Reading a nanobody interface on an Asp23/Gls24 family protein

The surface this nanobody covers is made of two helical stretches and an extended segment near the target's N-terminus, with hydrophobic side chains lying among charged ones. The target is an Asp23/Gls24 family envelope stress response protein from Streptomyces. All structures and outcomes here are predictions from a computational model, and none has been checked by experiment.

Target sequence: MSTDVTERPPVRERGATTVADRVVAKISAQAAKEALGGVPEGGHRPHASVVVHRDAARISVSLELDYPTDVGRRCGAVRARVRGRVEELVGMEVHEVAVHVERLHSPRTAPAARKGRLA

Starting nanobody: QVQLQESGGGLVQAGGSLRLSCAVSGITFSIYNVYWYRQAPGKQRELVAIITDDGDPIYADSAKGRFTISRDNTKNTVYLQMDNLKPEDTAVYYCNAKRRRLNYWGQGTQVTVSS

Predicted structure:
Amino acid sequence: MSTDVTERPPVRERGATTVADRVVAKISAQAAKEALGGVPEGGHRPHASVVVHRDAARISVSLELDYPTDVGRRCGAVRARVRGRVEELVGMEVHEVAVHVERLHSPRTAPAARKGRLA
Amino acid sequence: QVQLQESGGGLVQAGGSLRLSCAVSGITFSIYNVYWYRQAPGKQRELVAIITDDGDPIYADSAKGRFTISRDNTKNTVYLQMDNLKPEDTAVYYCNAKRRRLNYWGQGTQVTVSS
Repeated sequence: MSTDVTERPPVRERGATTVADRVVAKISAQAAKEALGGVPEGGHRPHASVVVHRDAARISVSLELDYPTDVGRRCGAVRARVRGRVEELVGMEVHEVAVHVERLHSPRTAPAARKGRLA
Repeated sequence: QVQLQESGGGLVQAGGSLRLSCAVSGITFSIYNVYWYRQAPGKQRELVAIITDDGDPIYADSAKGRFTISRDNTKNTVYLQMDNLKPEDTAVYYCNAKRRRLNYWGQGTQVTVSS
């Protein structure tokens, strides 16, 4: 009964045919921020780029982290949240989420921020 | 019984404004992500905006800067404020609520923007 509006668009049309790559990128960046619990003080919010091919996405996320931290675990959480959120919100298969750590922030260290790459 | 009821469509001149509403019943509205899609004749349905269950909006480029999505969980309603409307915004606009594998659609409301 809840879906008796039978003229609804079919599931087969979801994802890649109706959602622009830039929207997927915005979703990815927001998901990364959620996984991190925010943005490091003095840092920039995550940003993402997305390539879509045959209804599957390859996503690259650039972000910054507080340090010290378990970088591998944090990046794994970002990958998982981005994949889950894109699949949930867009219905698109995600082949890859590559995470680039652009900077590490230390509240007690003079500007020691340093770019890192983990994917 | 789940119902999504769109309203607020109509005929408007270019440059004008409309506010669409999607009233939702039969679900725990606050935990659903809600979408506005649109479909012009002969075209694929395209995403316009999303409002997540946390209340965060996400816009397609066609909507950015002109449209505002919002939700009122006390009224179980999602709004799409559309400003500076253009003839290319002419379409049937659909409300869509999703959570996990649950996916509900409204029947749509026509928006026609004349030049």

Residues are numbered sequentially along each chain, without an antibody numbering scheme. At the start, the binder's CDR1 faces target Glu88 and Leu89, while CDR2 reaches Lys26, Ile27, Gln30 and Arg85. In the framework, binder Leu47 pairs its backbone with target Thr18, and binder Asp61 forms salt bridges with target Arg22 and Lys26. Each variant is compared with the template, the best design so far.

Ile58→Gln in CDR2 is predicted to be severely damaging. The binder's isoleucine rests against target Ile27, and with glutamine the model finds no reliable binding arrangement. A polar amide is probably a poor partner for that hydrocarbon side chain.

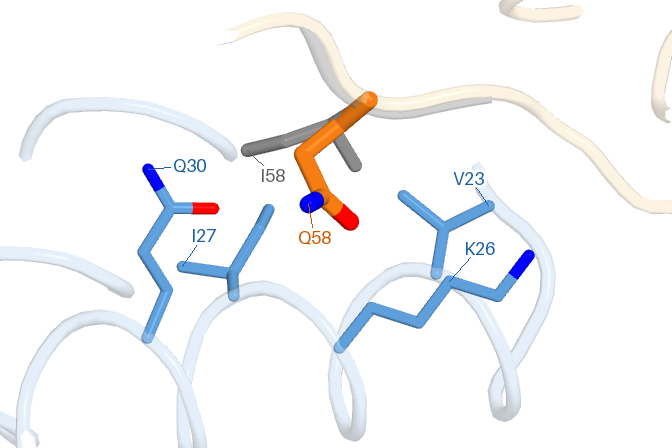
Ile58→Gln overlaid on the template's pose near target Val23, Lys26, Ile27 and Gln30, with the old side chain gray, the new one orange and target residues blue. In every panel, a dashed line is a polar contact in that particular model; the text follows the consensus of the predictions, so the two can differ.

For Ile50→Val + Tyr59→Leu, both in CDR2, the prediction is heavily damaging. Binder Ile50 only grazes target Ile27, and Tyr59 hydrogen-bonds through its backbone to target Lys26. Leucine could in principle keep that bond, so the contacts do not readily explain why the complex becomes uncertain.

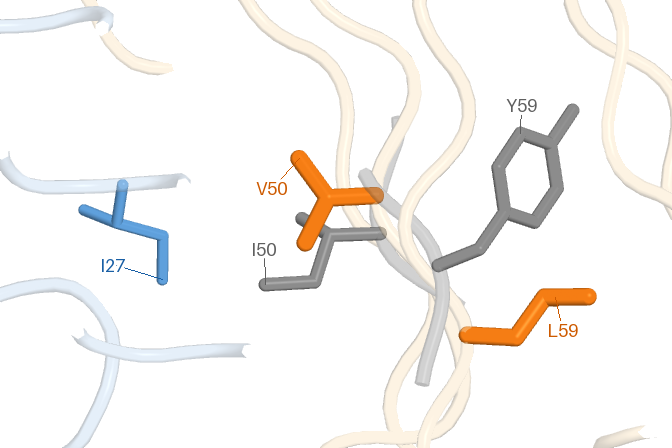
Ile50→Val + Tyr59→Leu, shown with target Ile27.

In CDR1, Asn33→Tyr is predicted to be very damaging. The asparagine hydrogen-bonds to target Glu88 and lies against Leu89. Tyrosine, which yields no dependable pose, carries its polar group much farther out on a ring that may not fit here.

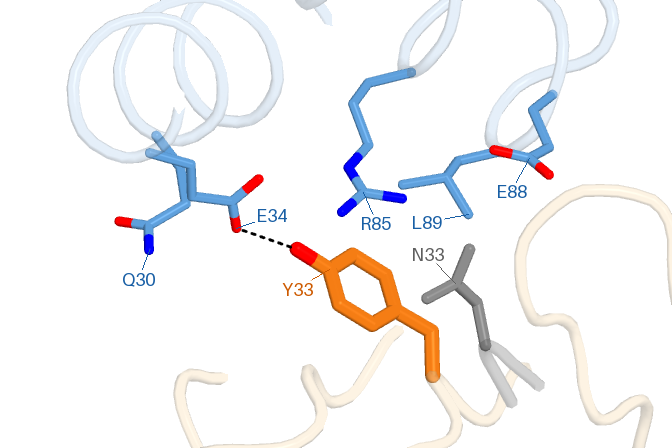
Asn33→Tyr near target Arg85, Glu88 and Leu89.

Asn33→Gln + Ile58→Trp is also expected to be severely damaging. Glutamine lengthens the amide that meets target Glu88, while tryptophan puts a broad ring where isoleucine meets target Ile27. Either could account for the loss of a well-defined complex.

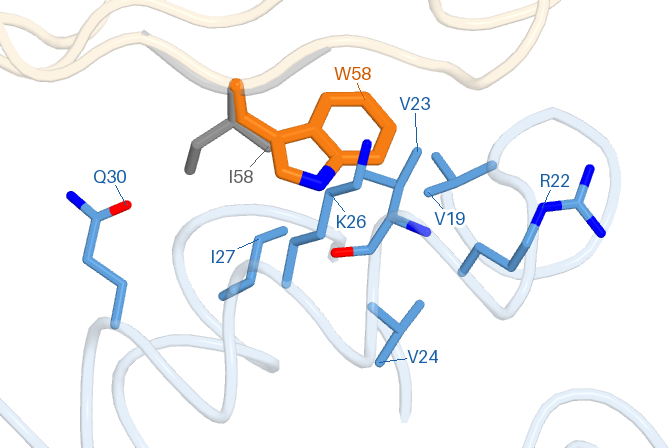
Ile58→Trp overlaid on the template's pose near target Val23, Lys26 and Ile27.

Ile58→Asp is predicted to be strongly damaging, and the binder's placement becomes unreliable. Target Lys26 is nearby, but a carboxylate is costly to bury against Ile27. Together with the glutamine result, this suggests that binder position 58 needs a nonpolar side chain.

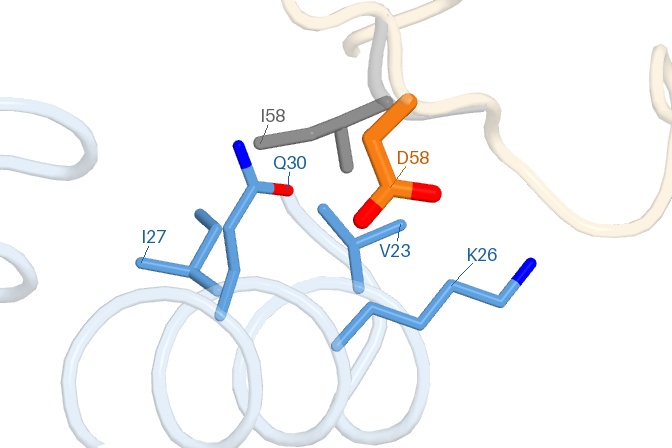
Ile58→Asp overlaid on the template's pose near target Lys26, Ile27 and Gln30.

The pair Tyr35→Gly + Ile50→Val comes out as highly damaging in the prediction. Binder Tyr35, in CDR1, leans on target Leu89 and hydrogen-bonds to its backbone. Glycine removes that side chain as valine shortens the one facing target Ile27. No credible pose emerges, perhaps because too little hydrophobic surface remains.

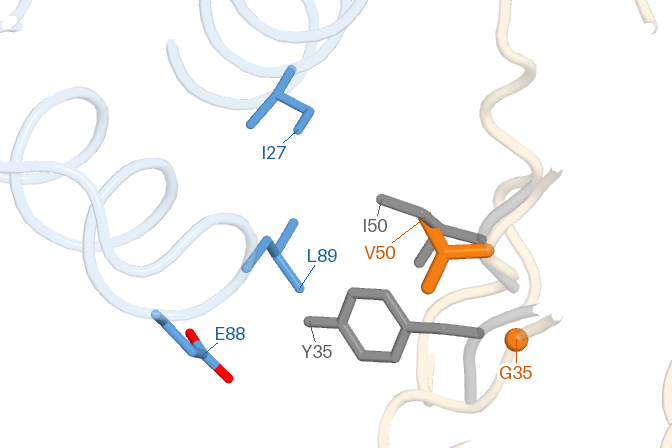
Tyr35→Gly + Ile50→Val overlaid on the template's pose beside target Ile27, Glu88 and Leu89.

Asn33→Ala + Val34→Met is predicted to be badly damaging, with no settled binding mode. Alanine cannot make the asparagine's hydrogen bond to target Glu88. Binder Val34 has no consistent target contact, though methionine there could disturb the nanobody itself, so the blame cannot be assigned.

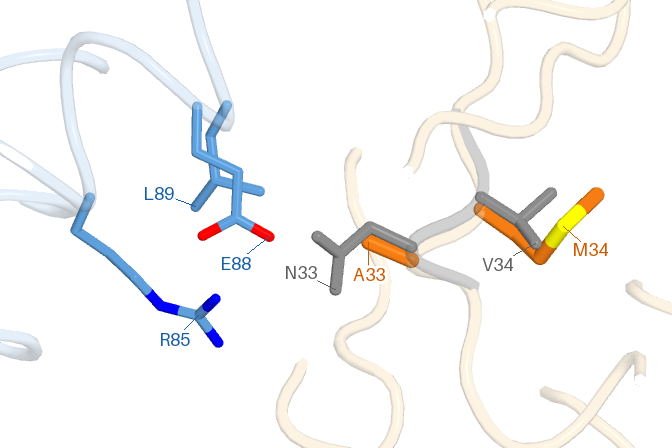
Asn33→Ala + Val34→Met overlaid on the template's pose near target Arg85, Glu88 and Leu89.

With Tyr35→Trp + Tyr104→Met, the expected effect is severely damaging. Tryptophan replaces the ring and hydroxyl that meet target Leu89 with something bulkier, while binder Tyr104, in CDR3, has no lasting contact to lose. Crowding may explain why the model cannot place this variant convincingly.

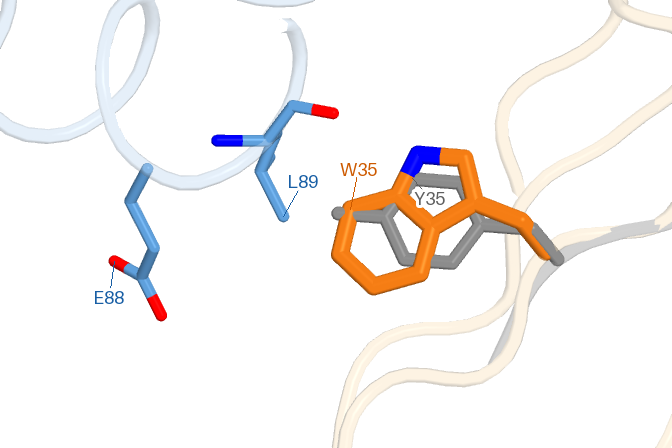
Tyr35→Trp overlaid on the template's pose beside target Glu88 and Leu89.

Asn33→Trp is predicted to be very damaging. Like tyrosine, it puts a large ring in place of the small amide beside target Glu88 and Leu89, and leaves the pose unresolved. The site appears to suit a compact polar residue.

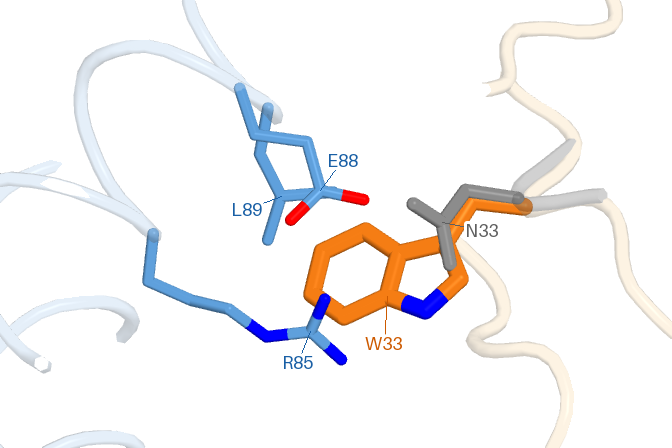
Asn33→Trp overlaid on the template's pose near target Arg85, Glu88 and Leu89.

The model rates Thr52→Trp, in CDR2, as heavily damaging. Threonine only brushes target Arg85, and tryptophan gives no trustworthy complex. A light contact need not mean there is room for a much larger side chain.

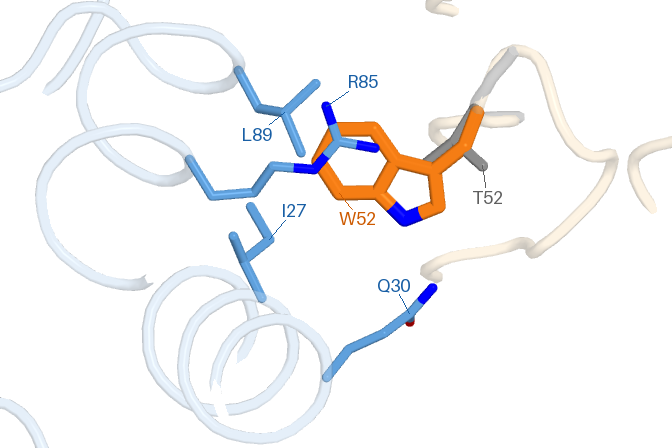
Thr52→Trp overlaid on the template's pose among target Ile27, Gln30, Arg85 and Leu89.

Tyr35→Phe + Tyr59→Arg is predicted to be damaging, though less drastically. Phenylalanine lacks the hydroxyl that bonds to the backbone of target Leu89, and arginine brings positive charge to a position next to target Lys26. The pose is again uncertain, and either edit could be responsible.

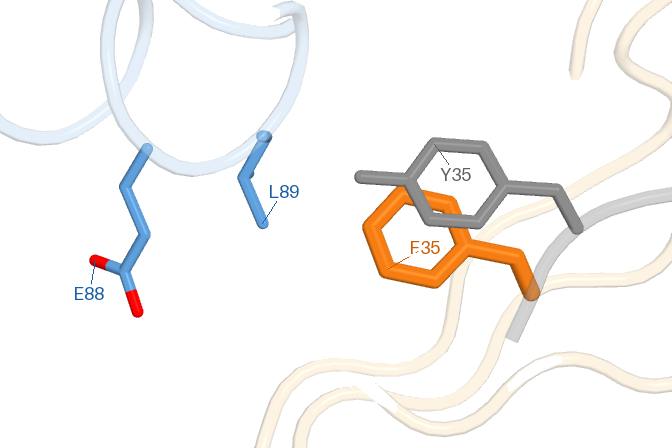
Tyr35→Phe beside target Glu88 and Leu89.

Ile50→Leu is predicted to be advantageous. Leucine, like isoleucine, only grazes target Ile27, but the pose shifts. Binder Arg45 gains a backbone-to-backbone hydrogen bond with target Ala16, and binder Asp54 moves away from the like-charged target Glu34. Moving a branch along the side chain may let the whole nanobody sit better. This variant becomes the template.

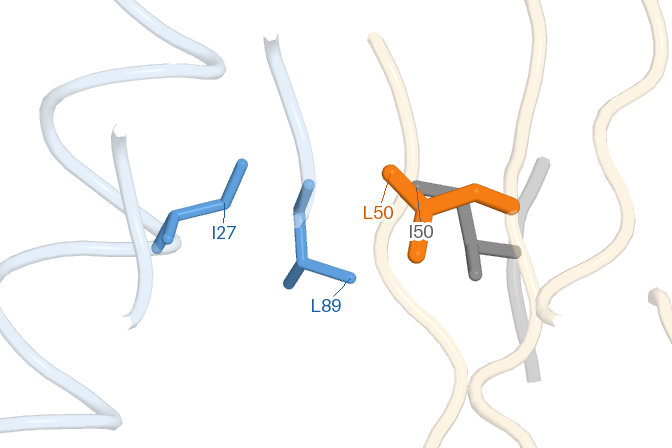
Ile50→Leu with target Ile27 and Leu89.

On this template, Leu50→Gly + Tyr59→His is predicted to be severely damaging, and no clear pose survives. Glycine probably leaves a gap facing target Ile27, while histidine alters the residue whose backbone bonds to target Lys26. Their effects cannot be separated.

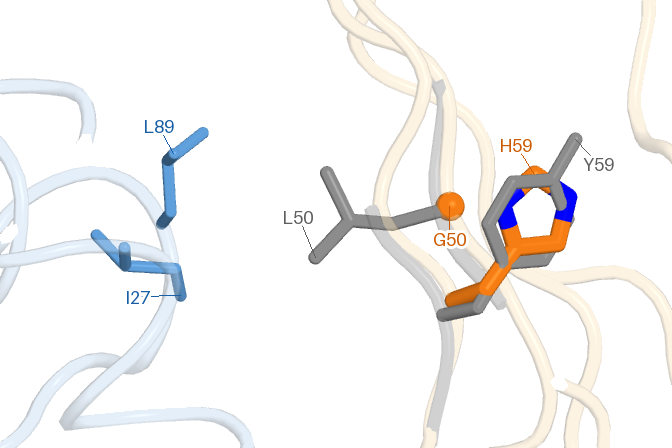
Leu50→Gly + Tyr59→His overlaid on the template's pose near target Ile27 and Leu89.

A strongly damaging result is predicted for Leu50→Phe + Thr52→Ala. In the template, binder Thr52 sits against target Leu89. Alanine would reduce that contact, and phenylalanine may be too bulky opposite target Ile27, but without a reliable pose both explanations remain tentative.

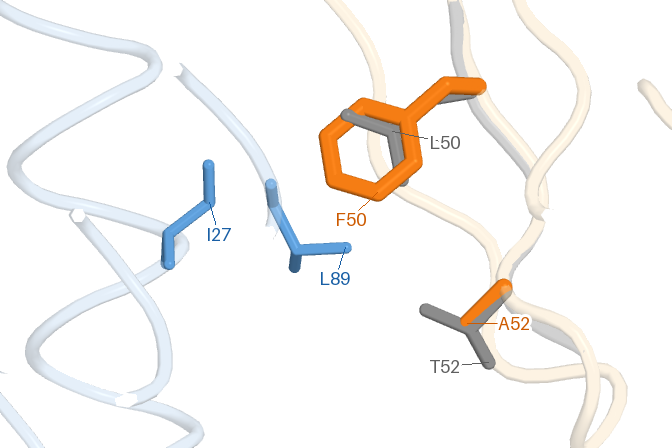
Leu50→Phe + Thr52→Ala overlaid on the template's pose near target Ile27 and Leu89.

Asp56→Tyr + Lys98→Arg is predicted to be advantageous. In the template, the CDR2 aspartate sits near the like-charged target Glu34. Tyrosine removes that repulsion and, in a shifted pose, both lies against and hydrogen-bonds to target Gln30. In CDR3, lysine lightly touches target Glu88, Leu89 and Val90, and arginine keeps only the light contact with Leu89 and Val90. The tyrosine offers the clearer explanation, but neither edit is tested alone. Both are carried forward.

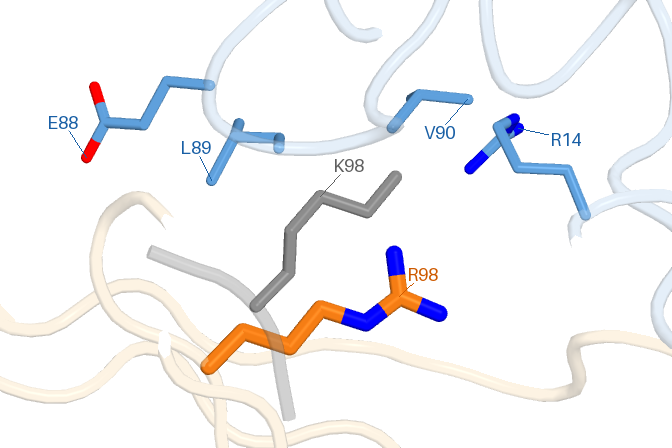
Lys98→Arg near target Arg14, Glu88, Leu89 and Val90.

For Val34→Tyr + Tyr35→Leu, the predicted effect is advantageous. Binder position 34 still makes no consistent target contact, and Leu35 gives up the tyrosine's hydrogen bond, only skimming target Leu89. As the pose shifts, binder Leu50 settles against target Ile27 and Asp53 regains a salt bridge with target Arg85. Against that, binder Thr52 loses its contact with target Leu89 and Asp54 returns near target Glu34. The benefit seems to come from reseating the binder, and it shows that Tyr35 is replaceable in this setting. Both edits are kept.

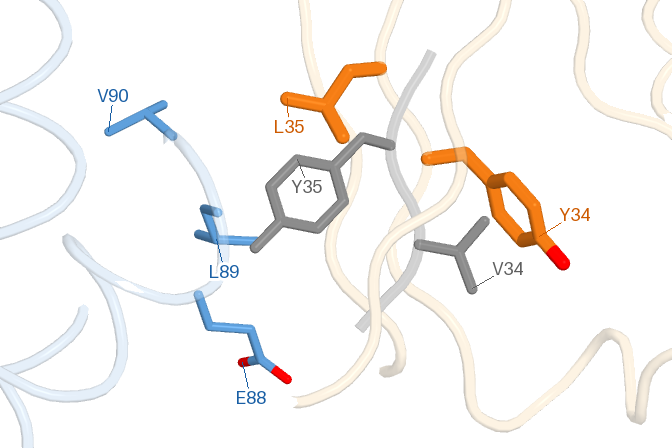
Val34→Tyr + Tyr35→Leu near target Glu88, Leu89 and Val90.

The best design overall therefore carries Val34→Tyr + Tyr35→Leu + Ile50→Leu + Asp56→Tyr + Lys98→Arg. It is predicted to be far better than the start, with a confidently modelled interface.

Final nanobody: QVQLQESGGGLVQAGGSLRLSCAVSGITFSIYNYLWYRQAPGKQRELVALITDDGYPIYADSAKGRFTISRDNTKNTVYLQMDNLKPEDTAVYYCNARRRRLNYWGQGTQVTVSS

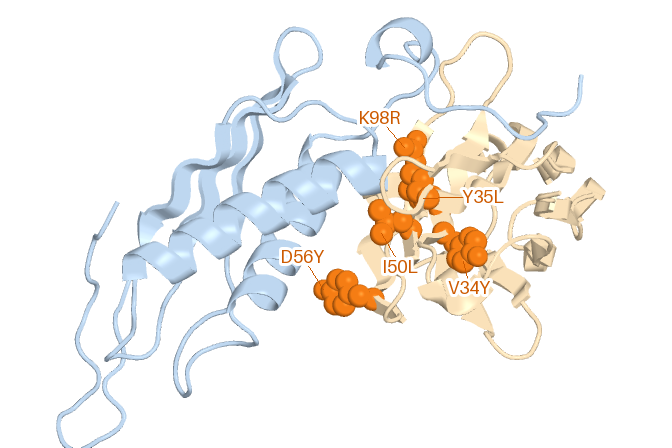
The whole final complex, with the target pale blue, the binder pale orange and the side chains that differ from the start as orange spheres.

Against this target, the predictions favor medium-sized aliphatic side chains facing Ile27, supplied by binder Leu50 and Ile58, and a neutral residue such as Tyr56 against target Gln30. At target Leu89 they favor the compact binder Asn33, which in the final pose hydrogen-bonds to target Arg85. Binder Arg98 also lies against target Leu89 and bonds to its backbone, while the backbone of binder Arg100 bonds to target Glu88.

Around these contacts, the modelled interface uses acidic residues, with binder Asp61 meeting target Arg22 and Lys26, and binder Asp53 meeting target Arg85. The backbone of binder Tyr59 also engages Lys26. The framework contributes too, as binder Gln44, Arg45 and Leu47 hydrogen-bond to the target backbone between Gly15 and Thr18.

The predictions disfavor polar or charged side chains at binder position 58 and large rings at 33 or 52. Every variant replacing Tyr59 also fares worse, though always with a second edit. Negative charge near target Glu34 may be worth avoiding, although the best design retains Asp54 there. Because each favorable variant shifts the pose, an edit is best judged across the whole predicted interface.